Scientist: A tyrosine stands out from a helix of our target, human pleckstrin homology domain-containing family J member 1, and a 75-residue helical minibinder is modelled against it.

The target is: MRYNEKELQALSRQPAEMAAELGMRGPKKGSVLKRRLVKLVVNFLFYFRTDEAEPVGALLLERCRVVREEPGTFSISFIEDPERKYHFECSSEEQCQEWMEALRRASYEFMRRSLIFYRNEIRKVTGKDPLEQFGISEEARFQLSGLQA

The starting binder, our first reference, is: SRLRELVEELLRYQFKLVLEPTVRRLAEFVIENASHPLSDDEIVEVYEILLRKVNEWFEENLDSMIDEVLDYVQQ

Folding the sequences together gives this model.
Amino acid sequence: MRYNEKELQALSRQPAEMAAELGMRGPKKGSVLKRRLVKLVVNFLFYFRTDEAEPVGALLLERCRVVREEPGTFSISFIEDPERKYHFECSSEEQCQEWMEALRRASYEFMRRSLIFYRNEIRKVTGKDPLEQFGISEEARFQLSGLQA
Amino acid sequence: SRLRELVEELLRYQFKLVLEPTVRRLAEFVIENASHPLSDDEIVEVYEILLRKVNEWFEENLDSMIDEVLDYVQQ
């Protein structure tokens, strides 16, 4: 799914699920740790210079890995571009764990698996699929999601 | 209840997955059918307004949607 700059600006201004000032370092050789305001909005991680309204950049949380590096530090890397790795330094191990959990739960893959899980749990309890009787099969729905993603 | 909680989680995850593509389609329609070409700032505002309105609509209607799904799956 492709996003334009104007759409990303609008998304970055939405209420965050989680936000904090973190140390952040990009993948470029010689990059240094900088203070960034980091905001999690749905499946995007925006980062800002501390007093600016426009984001420096955004990470789409799709096909990525969130990994503990050292105590209080985690990284986000992307499966299809392993050299694209971002490091984050939290103020505590507890904050690090909270961020890692939130980021993993915000990934596209996690949200999709969660939707399927809850659909199946309802079916187990009721014997009914809340979506199938409206003409959308599980298989067809995956095809539509793939086209829209 | 347990069932109500499951339906709420289903609806919240469904909403998260469709929010952005839904807003994009609505925004593109507004932009393409405006009576005059919109500036960059106006386009950002269209996205912001639609994101806010769709989120507000979902939260305002969530309990009603849960009730409707519960009625359906318990028949």

Colleague: That is the target's Tyr118. None of these binders has been made or assayed, so every structure and outcome is computed.

Scientist: In the binder's first helix, Lys16 rests on target Met111. How does K16L affect recognition?

Colleague: Predicted recognition looks essentially the same, so the reference stays. Leucine also rests on Met111, suggesting that this contact needs no charge.

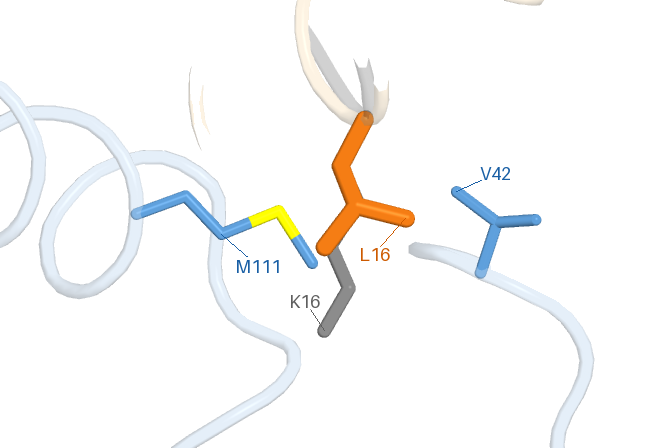
K16L near target Val42 and Met111, with the old side chain gray, the new one orange and target residues blue. Dashes in these pictures mark polar contacts in a single prediction; the text goes by what most predictions agree on, which may be fewer bonds.

Scientist: Binder Glu20, in the same helix, lies against target Tyr3 and Glu7. Up, down or flat for E20I?

Colleague: Up, in the prediction, and this becomes the reference. Isoleucine nestles against target Tyr3, Leu11 and Phe44. It probably helps both by removing a negative charge beside Glu7 and by covering a hydrophobic patch.

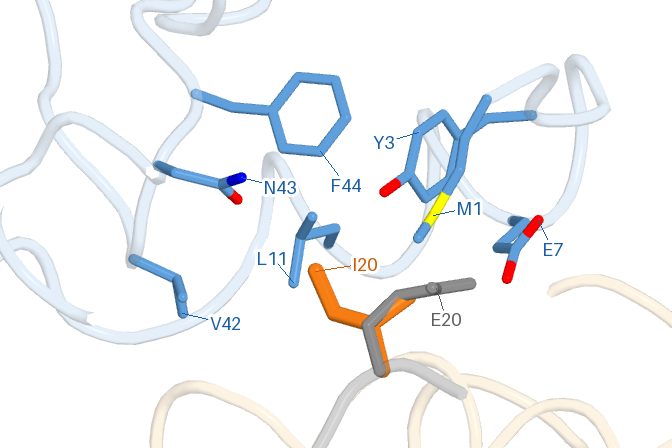
E20I with target Tyr3, Glu7, Leu11 and Phe44.

Scientist: Val73, ending the binder's second helix, touches target Ile122, Thr126, Lys128 and Pro130. Does V73N make the binder less effective?

Colleague: No, it is predicted to be equally effective, and valine stays. Asparagine hydrogen-bonds to Thr126 and the Lys128 backbone but leaves Ile122. The new bonds may only repay the cost of taking an amide out of water.

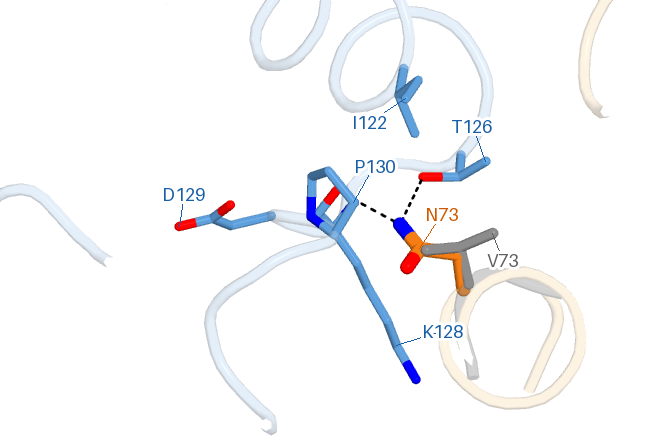
V73N with target Ile122, Thr126, Lys128 and Pro130.

Scientist: Binder Tyr13, in the first helix, hydrogen-bonds to target Arg105 and contacts Met111, Ser114, Leu115 and Tyr118. What is the net effect of Y13V?

Colleague: No net effect is predicted, so it is not kept. Valine loses the hydrogen bond but retains the other neighbours, so the bond appears dispensable.

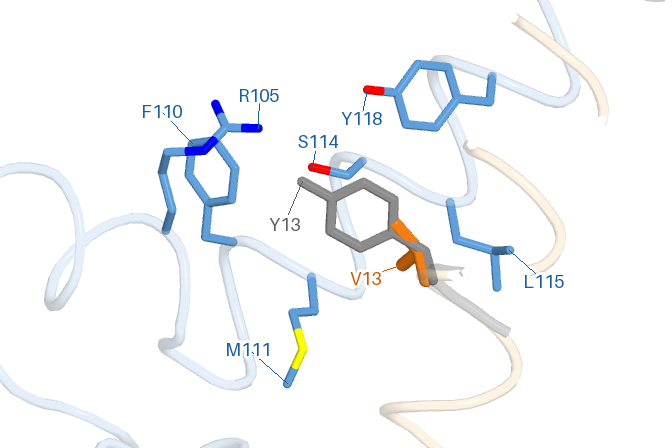
Y13V with target Arg105, Met111, Ser114, Leu115 and Tyr118.

Scientist: Asp40, in the binder's second helix, forms a salt bridge with target Lys6. Does the D40G variant bind more tightly than the reference?

Colleague: No, predicted binding is far weaker, and aspartate stays. The variant cannot be placed reliably on the target. Glycine removes the charge and tends to loosen helices, and either could be responsible.

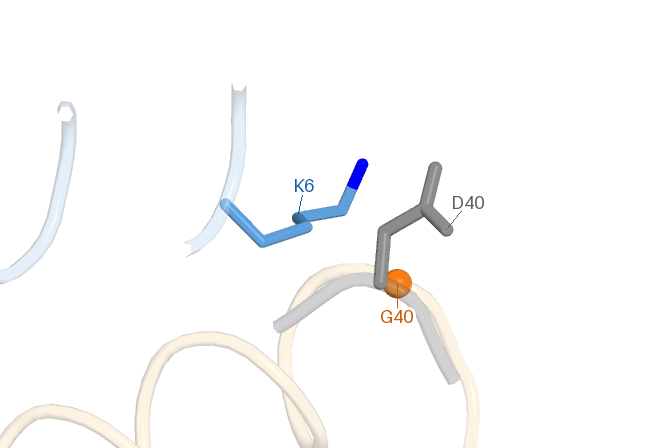
D40G with target Lys6.

Scientist: Back to binder Tyr13 and its hydrogen bond to target Arg105. What does Y13F do to recognition?

Colleague: Modelled recognition hardly changes, and the reference stands. Without the hydroxyl the bond is gone, but the ring lies against target Phe110, Met111, Ser114 and Tyr118, which seems sufficient.

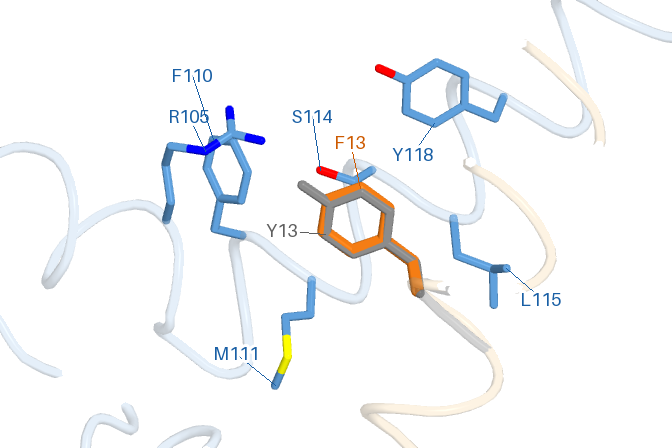
Y13F with target Arg105, Phe110, Met111 and Tyr118.

Scientist: Leu6, in the binder's first helix, sits against target Tyr118, Glu121 and Ile122. Is binding up, down or flat with L6H?

Colleague: Sharply down, by prediction, so the substitution is dropped. No dependable arrangement of the complex emerges. A rigid, polar imidazole probably suits the hydrophobic surface of Tyr118 and Ile122 poorly.

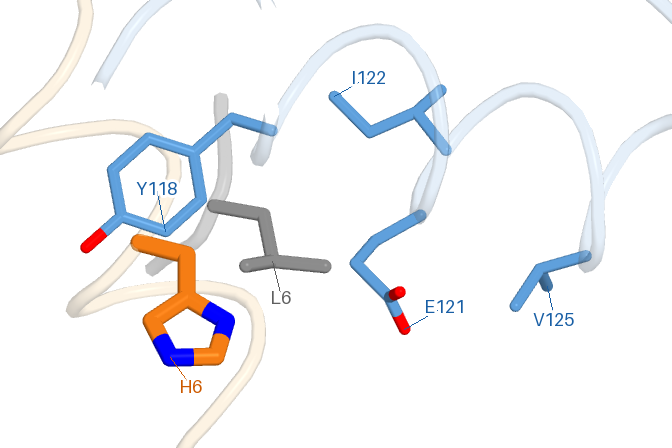
L6H with target Tyr118, Glu121, Ile122 and Val125.

Scientist: Binder Tyr13 still lies along the target helix from Met111 to Tyr118. Does Y13L render the binder less effective?

Colleague: No, it is expected to be equally effective, and tyrosine remains. Leucine touches target Met111, Ser114, Leu115 and Tyr118, as valine does. Apparently hydrophobic side chains of quite different shapes serve here.

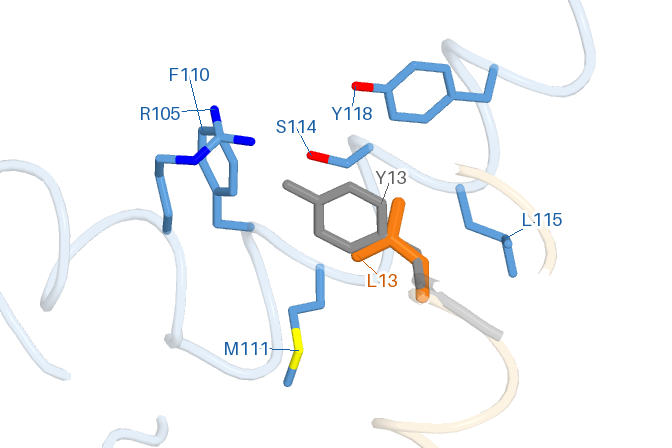
Y13L with target Met111, Ser114, Leu115 and Tyr118.

Scientist: What is the net effect of V73L, where the binder's valine meets target Ile122, Thr126, Lys128 and Pro130?

Colleague: None on computed binding, so the reference holds. Leucine keeps those neighbours except Thr126, while binder Val7 loses target Ile122. The extra bulk seems merely to redistribute the packing.

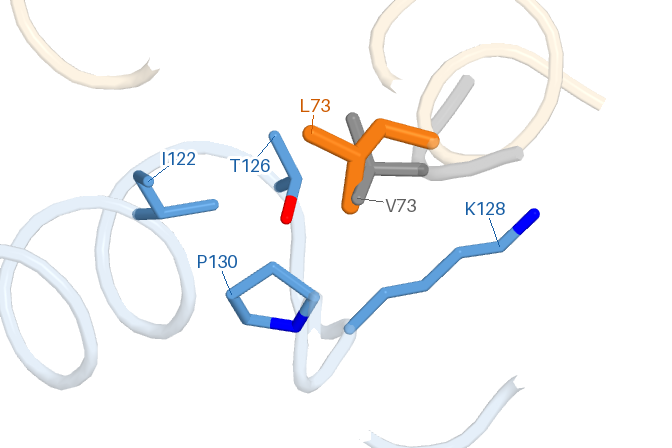
V73L with target Ile122, Thr126, Lys128 and Pro130.

Scientist: Return to binder Leu6, against target Tyr118, Glu121 and Ile122. Does the L6M variant bind more tightly?

Colleague: Yes, it is predicted to, and it becomes the reference, with E20I retained. Methionine touches the same residues, so the contacts alone don't explain the gain. Its flexible, nonpolar chain may fit this surface better than branched leucine or polar histidine.

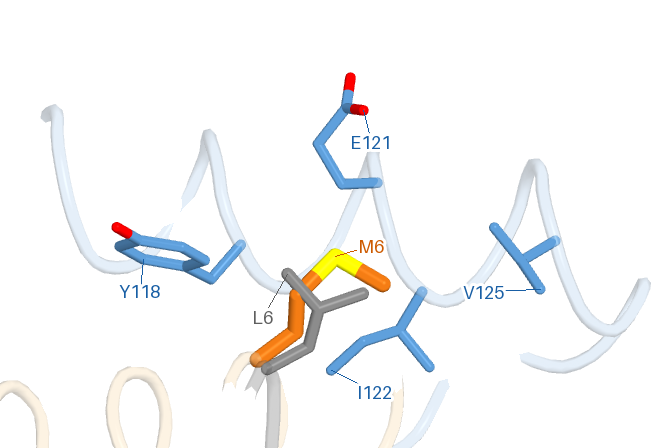
L6M with target Tyr118, Glu121, Ile122 and Val125.

Scientist: Val18, in the binder's first helix, has no lasting contact with the target. Can you help me understand the effect of V18T on recognition?

Colleague: It looks essentially the same in the prediction, and valine stays. Threonine finds no consistent partner either, which may be why the added hydroxyl matters little.

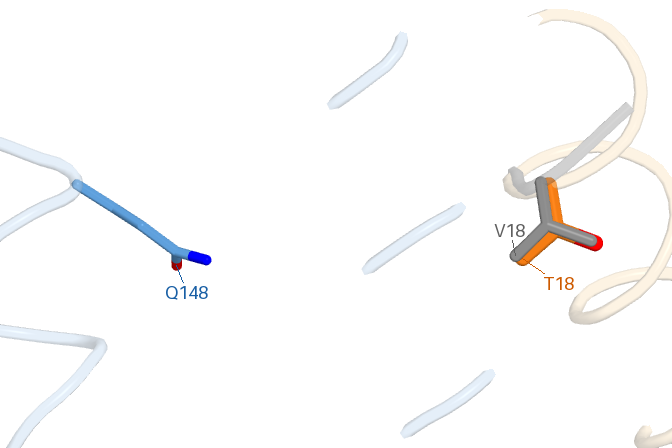
V18T with target Gln148.

Scientist: Next door, binder Leu19 only grazes target Val42. Up, down or flat for L19I?

Colleague: Flat, as computed, so it is not carried forward. Isoleucine brushes Val42 just as lightly, probably too lightly for its branching to matter.

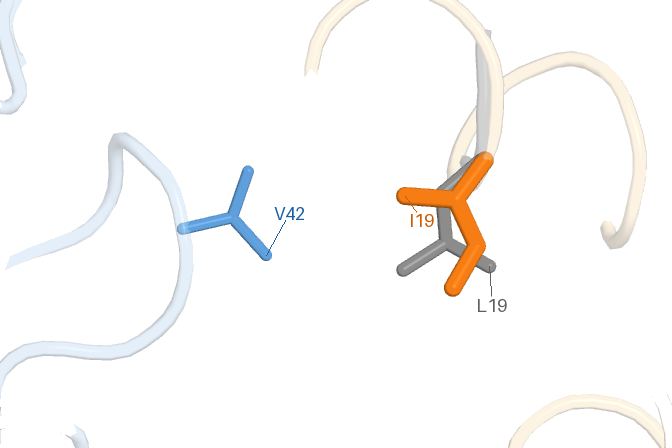
L19I with target Val42.

Scientist: Leu3, at the start of the binder's first helix, leans on target Ile122 and Thr126. Does L3A make the binder less effective?

Colleague: Yes, it is predicted to be less effective, and leucine stays. Alanine makes no stable contact, presumably being too short to reach. New contacts elsewhere, including binder Met6 on target Val125, apparently don't compensate.

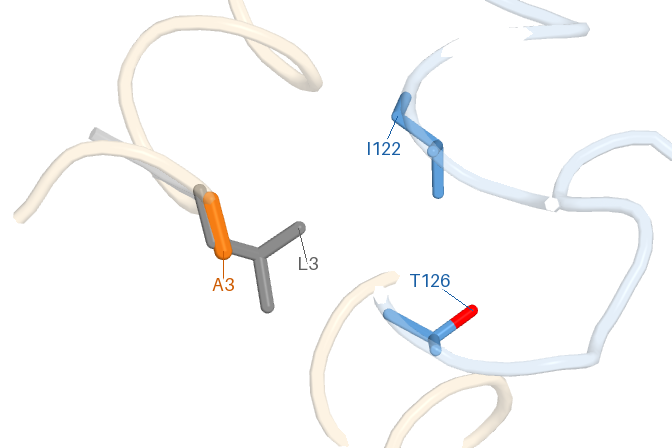
L3A with target Ile122 and Thr126.

Scientist: Binder Leu26, late in the first helix, has no regular partner on the target. What is the net effect of L26R?

Colleague: A slight net gain in predicted binding, so it joins E20I/L6M in the reference. Arginine only skims target Gln143 and Gln148, while binder Gln14, Phe15 and Val18 now meet target Phe142. The benefit may be indirect, through the settling of the target's C-terminal stretch against the binder.

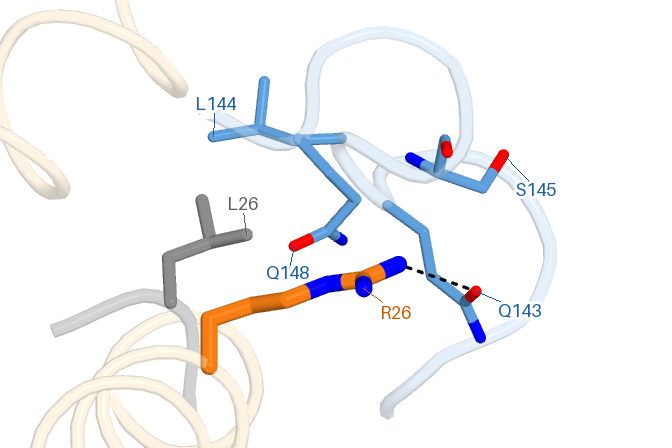
L26R with target Gln143, Leu144, Ser145 and Gln148.

Scientist: Beside it, binder Arg25 forms a salt bridge with target Glu139. Does the R25E variant bind more tightly than the reference?

Colleague: No, modelled binding is essentially unchanged, and arginine stays. Glutamate pairs with target Arg141 instead, and binder Gln14, Phe15 and Val18 lose target Phe142. This loop offers both charges and may rearrange to suit either.

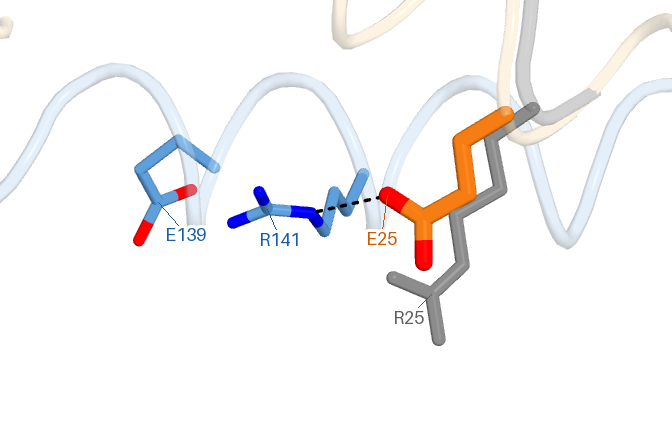
R25E with target Glu139 and Arg141.

Scientist: Leu10, in the binder's first helix, sits among target Leu115, Tyr118, Arg119, Ile122, Pro130 and Leu131. How does recognition respond to L10V?

Colleague: Predicted recognition is about the same, so leucine remains. Valine gives up Ile122 but reaches the rest, evidently enough to preserve the hydrophobic packing.

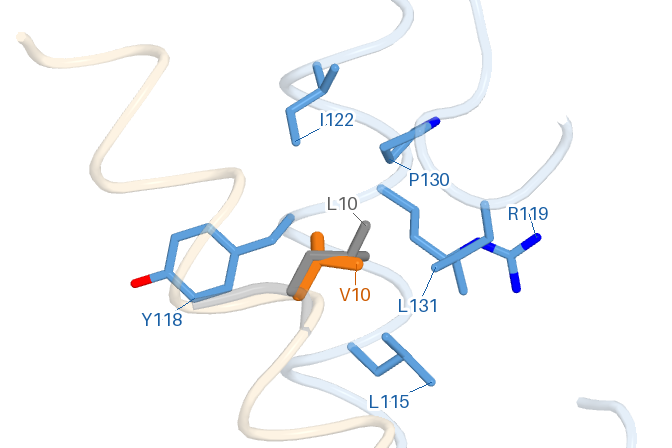
L10V with target Leu115, Tyr118, Arg119, Ile122, Pro130 and Leu131.

Scientist: Further along that helix, binder Thr22 makes glancing contact with target Glu139 and Gln143. Is T22I up, down or flat?

Colleague: Flat in the prediction, and it is not kept. Isoleucine settles on target Phe142, and binder Gln14 gains a hydrogen bond to target Arg141. The contacts don't explain why no benefit follows.

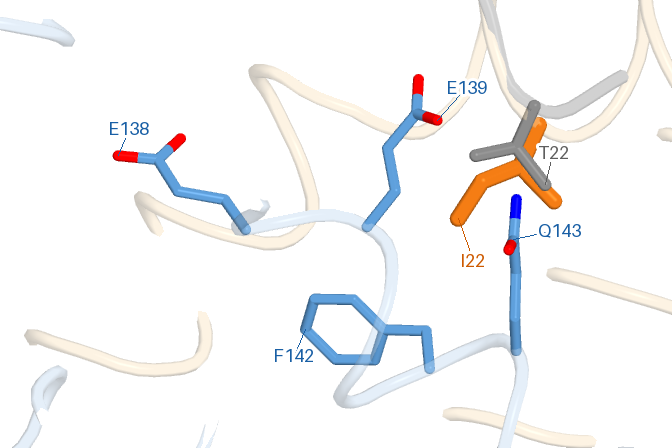
T22I with target Glu138, Glu139, Phe142 and Gln143.

Scientist: Leu17, midway along the binder's first helix, contacts target Tyr108, Met111, Arg112 and Leu115. Does L17D render the binder less effective?

Colleague: Yes, far less effective by prediction, so leucine stays. The modelled complex is too uncertain to read contacts from. Burying a short, charged side chain in this largely hydrophobic patch is probably costly, even with Arg112 nearby.

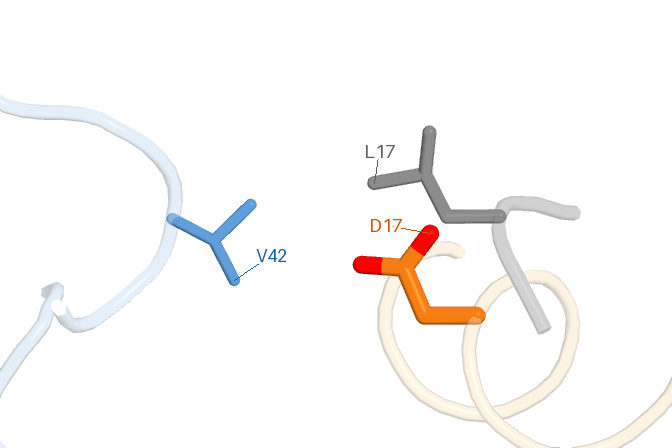
L17D with target Val42, the old binder superimposed on the new pose.

Scientist: In the present reference, binder Val73 touches target Thr126, Lys128 and Pro130. What is the net effect of V73L in this setting?

Colleague: No net effect is expected, and valine stays. Leucine adds target Ile122 while binder Val7 loses it, so one contact may simply replace another.

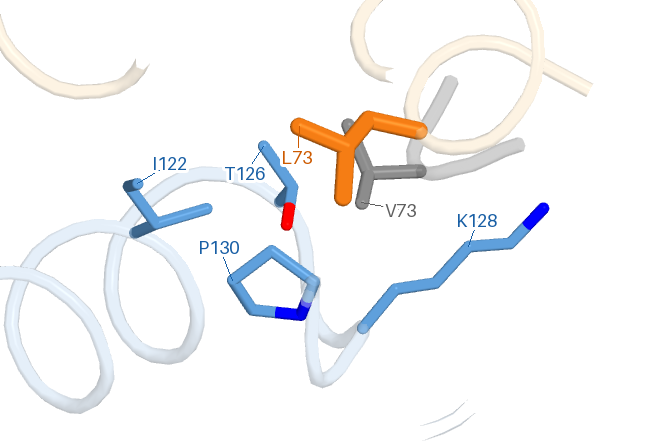
V73L with target Ile122, Thr126, Lys128 and Pro130.

Scientist: Which design comes out best overall?

Colleague: The L6M/E20I/L26R variant, which is predicted to bind far better than the starting design and has a confidently modelled interface.

Its sequence is: SRLREMVEELLRYQFKLVLIPTVRRRAEFVIENASHPLSDDEIVEVYEILLRKVNEWFEENLDSMIDEVLDYVQQ

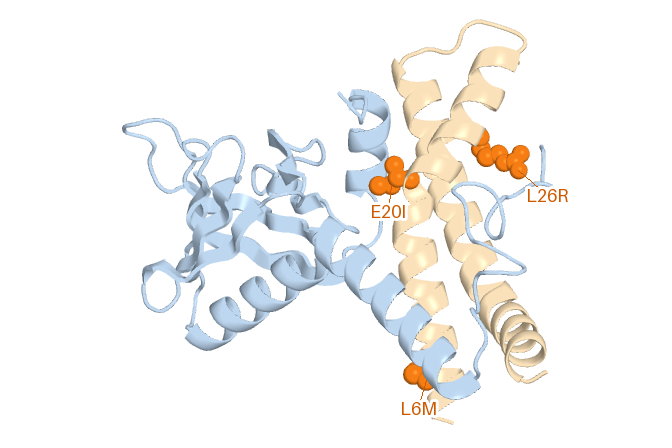
The whole final complex, with the target pale blue, the binder pale orange and the side chains changed by L6M/E20I/L26R as orange spheres.

Scientist: So what does this target want from a binder?

Colleague: The predictions favor a hydrophobic stripe along the binder's first helix. That means leucine at position 3 to reach target Ile122 and Thr126, methionine at 6 against target Tyr118 and Ile122, leucine at 17 by target Tyr108, Met111 and Leu115, and isoleucine at 20 over target Tyr3, Leu11 and Phe44. Binder positions 10 and 13 belong to the stripe too, but accept the other hydrophobic residues tried.

Around the stripe, they favor keeping binder Asp40 opposite target Lys6 and, slightly, arginine at 26. The final model also pairs binder Arg24 with target Glu7 and binder Glu48 with target Arg13, though no variant tests those. Binder positions 16, 18, 19, 22, 25 and 73 tolerate their substitutions without gaining from them.

What the predictions disfavor is shortening position 3 to alanine, putting histidine at 6 or aspartate at 17, leaving an acid at 20 beside target Glu7, and replacing the helical Asp40 with glycine.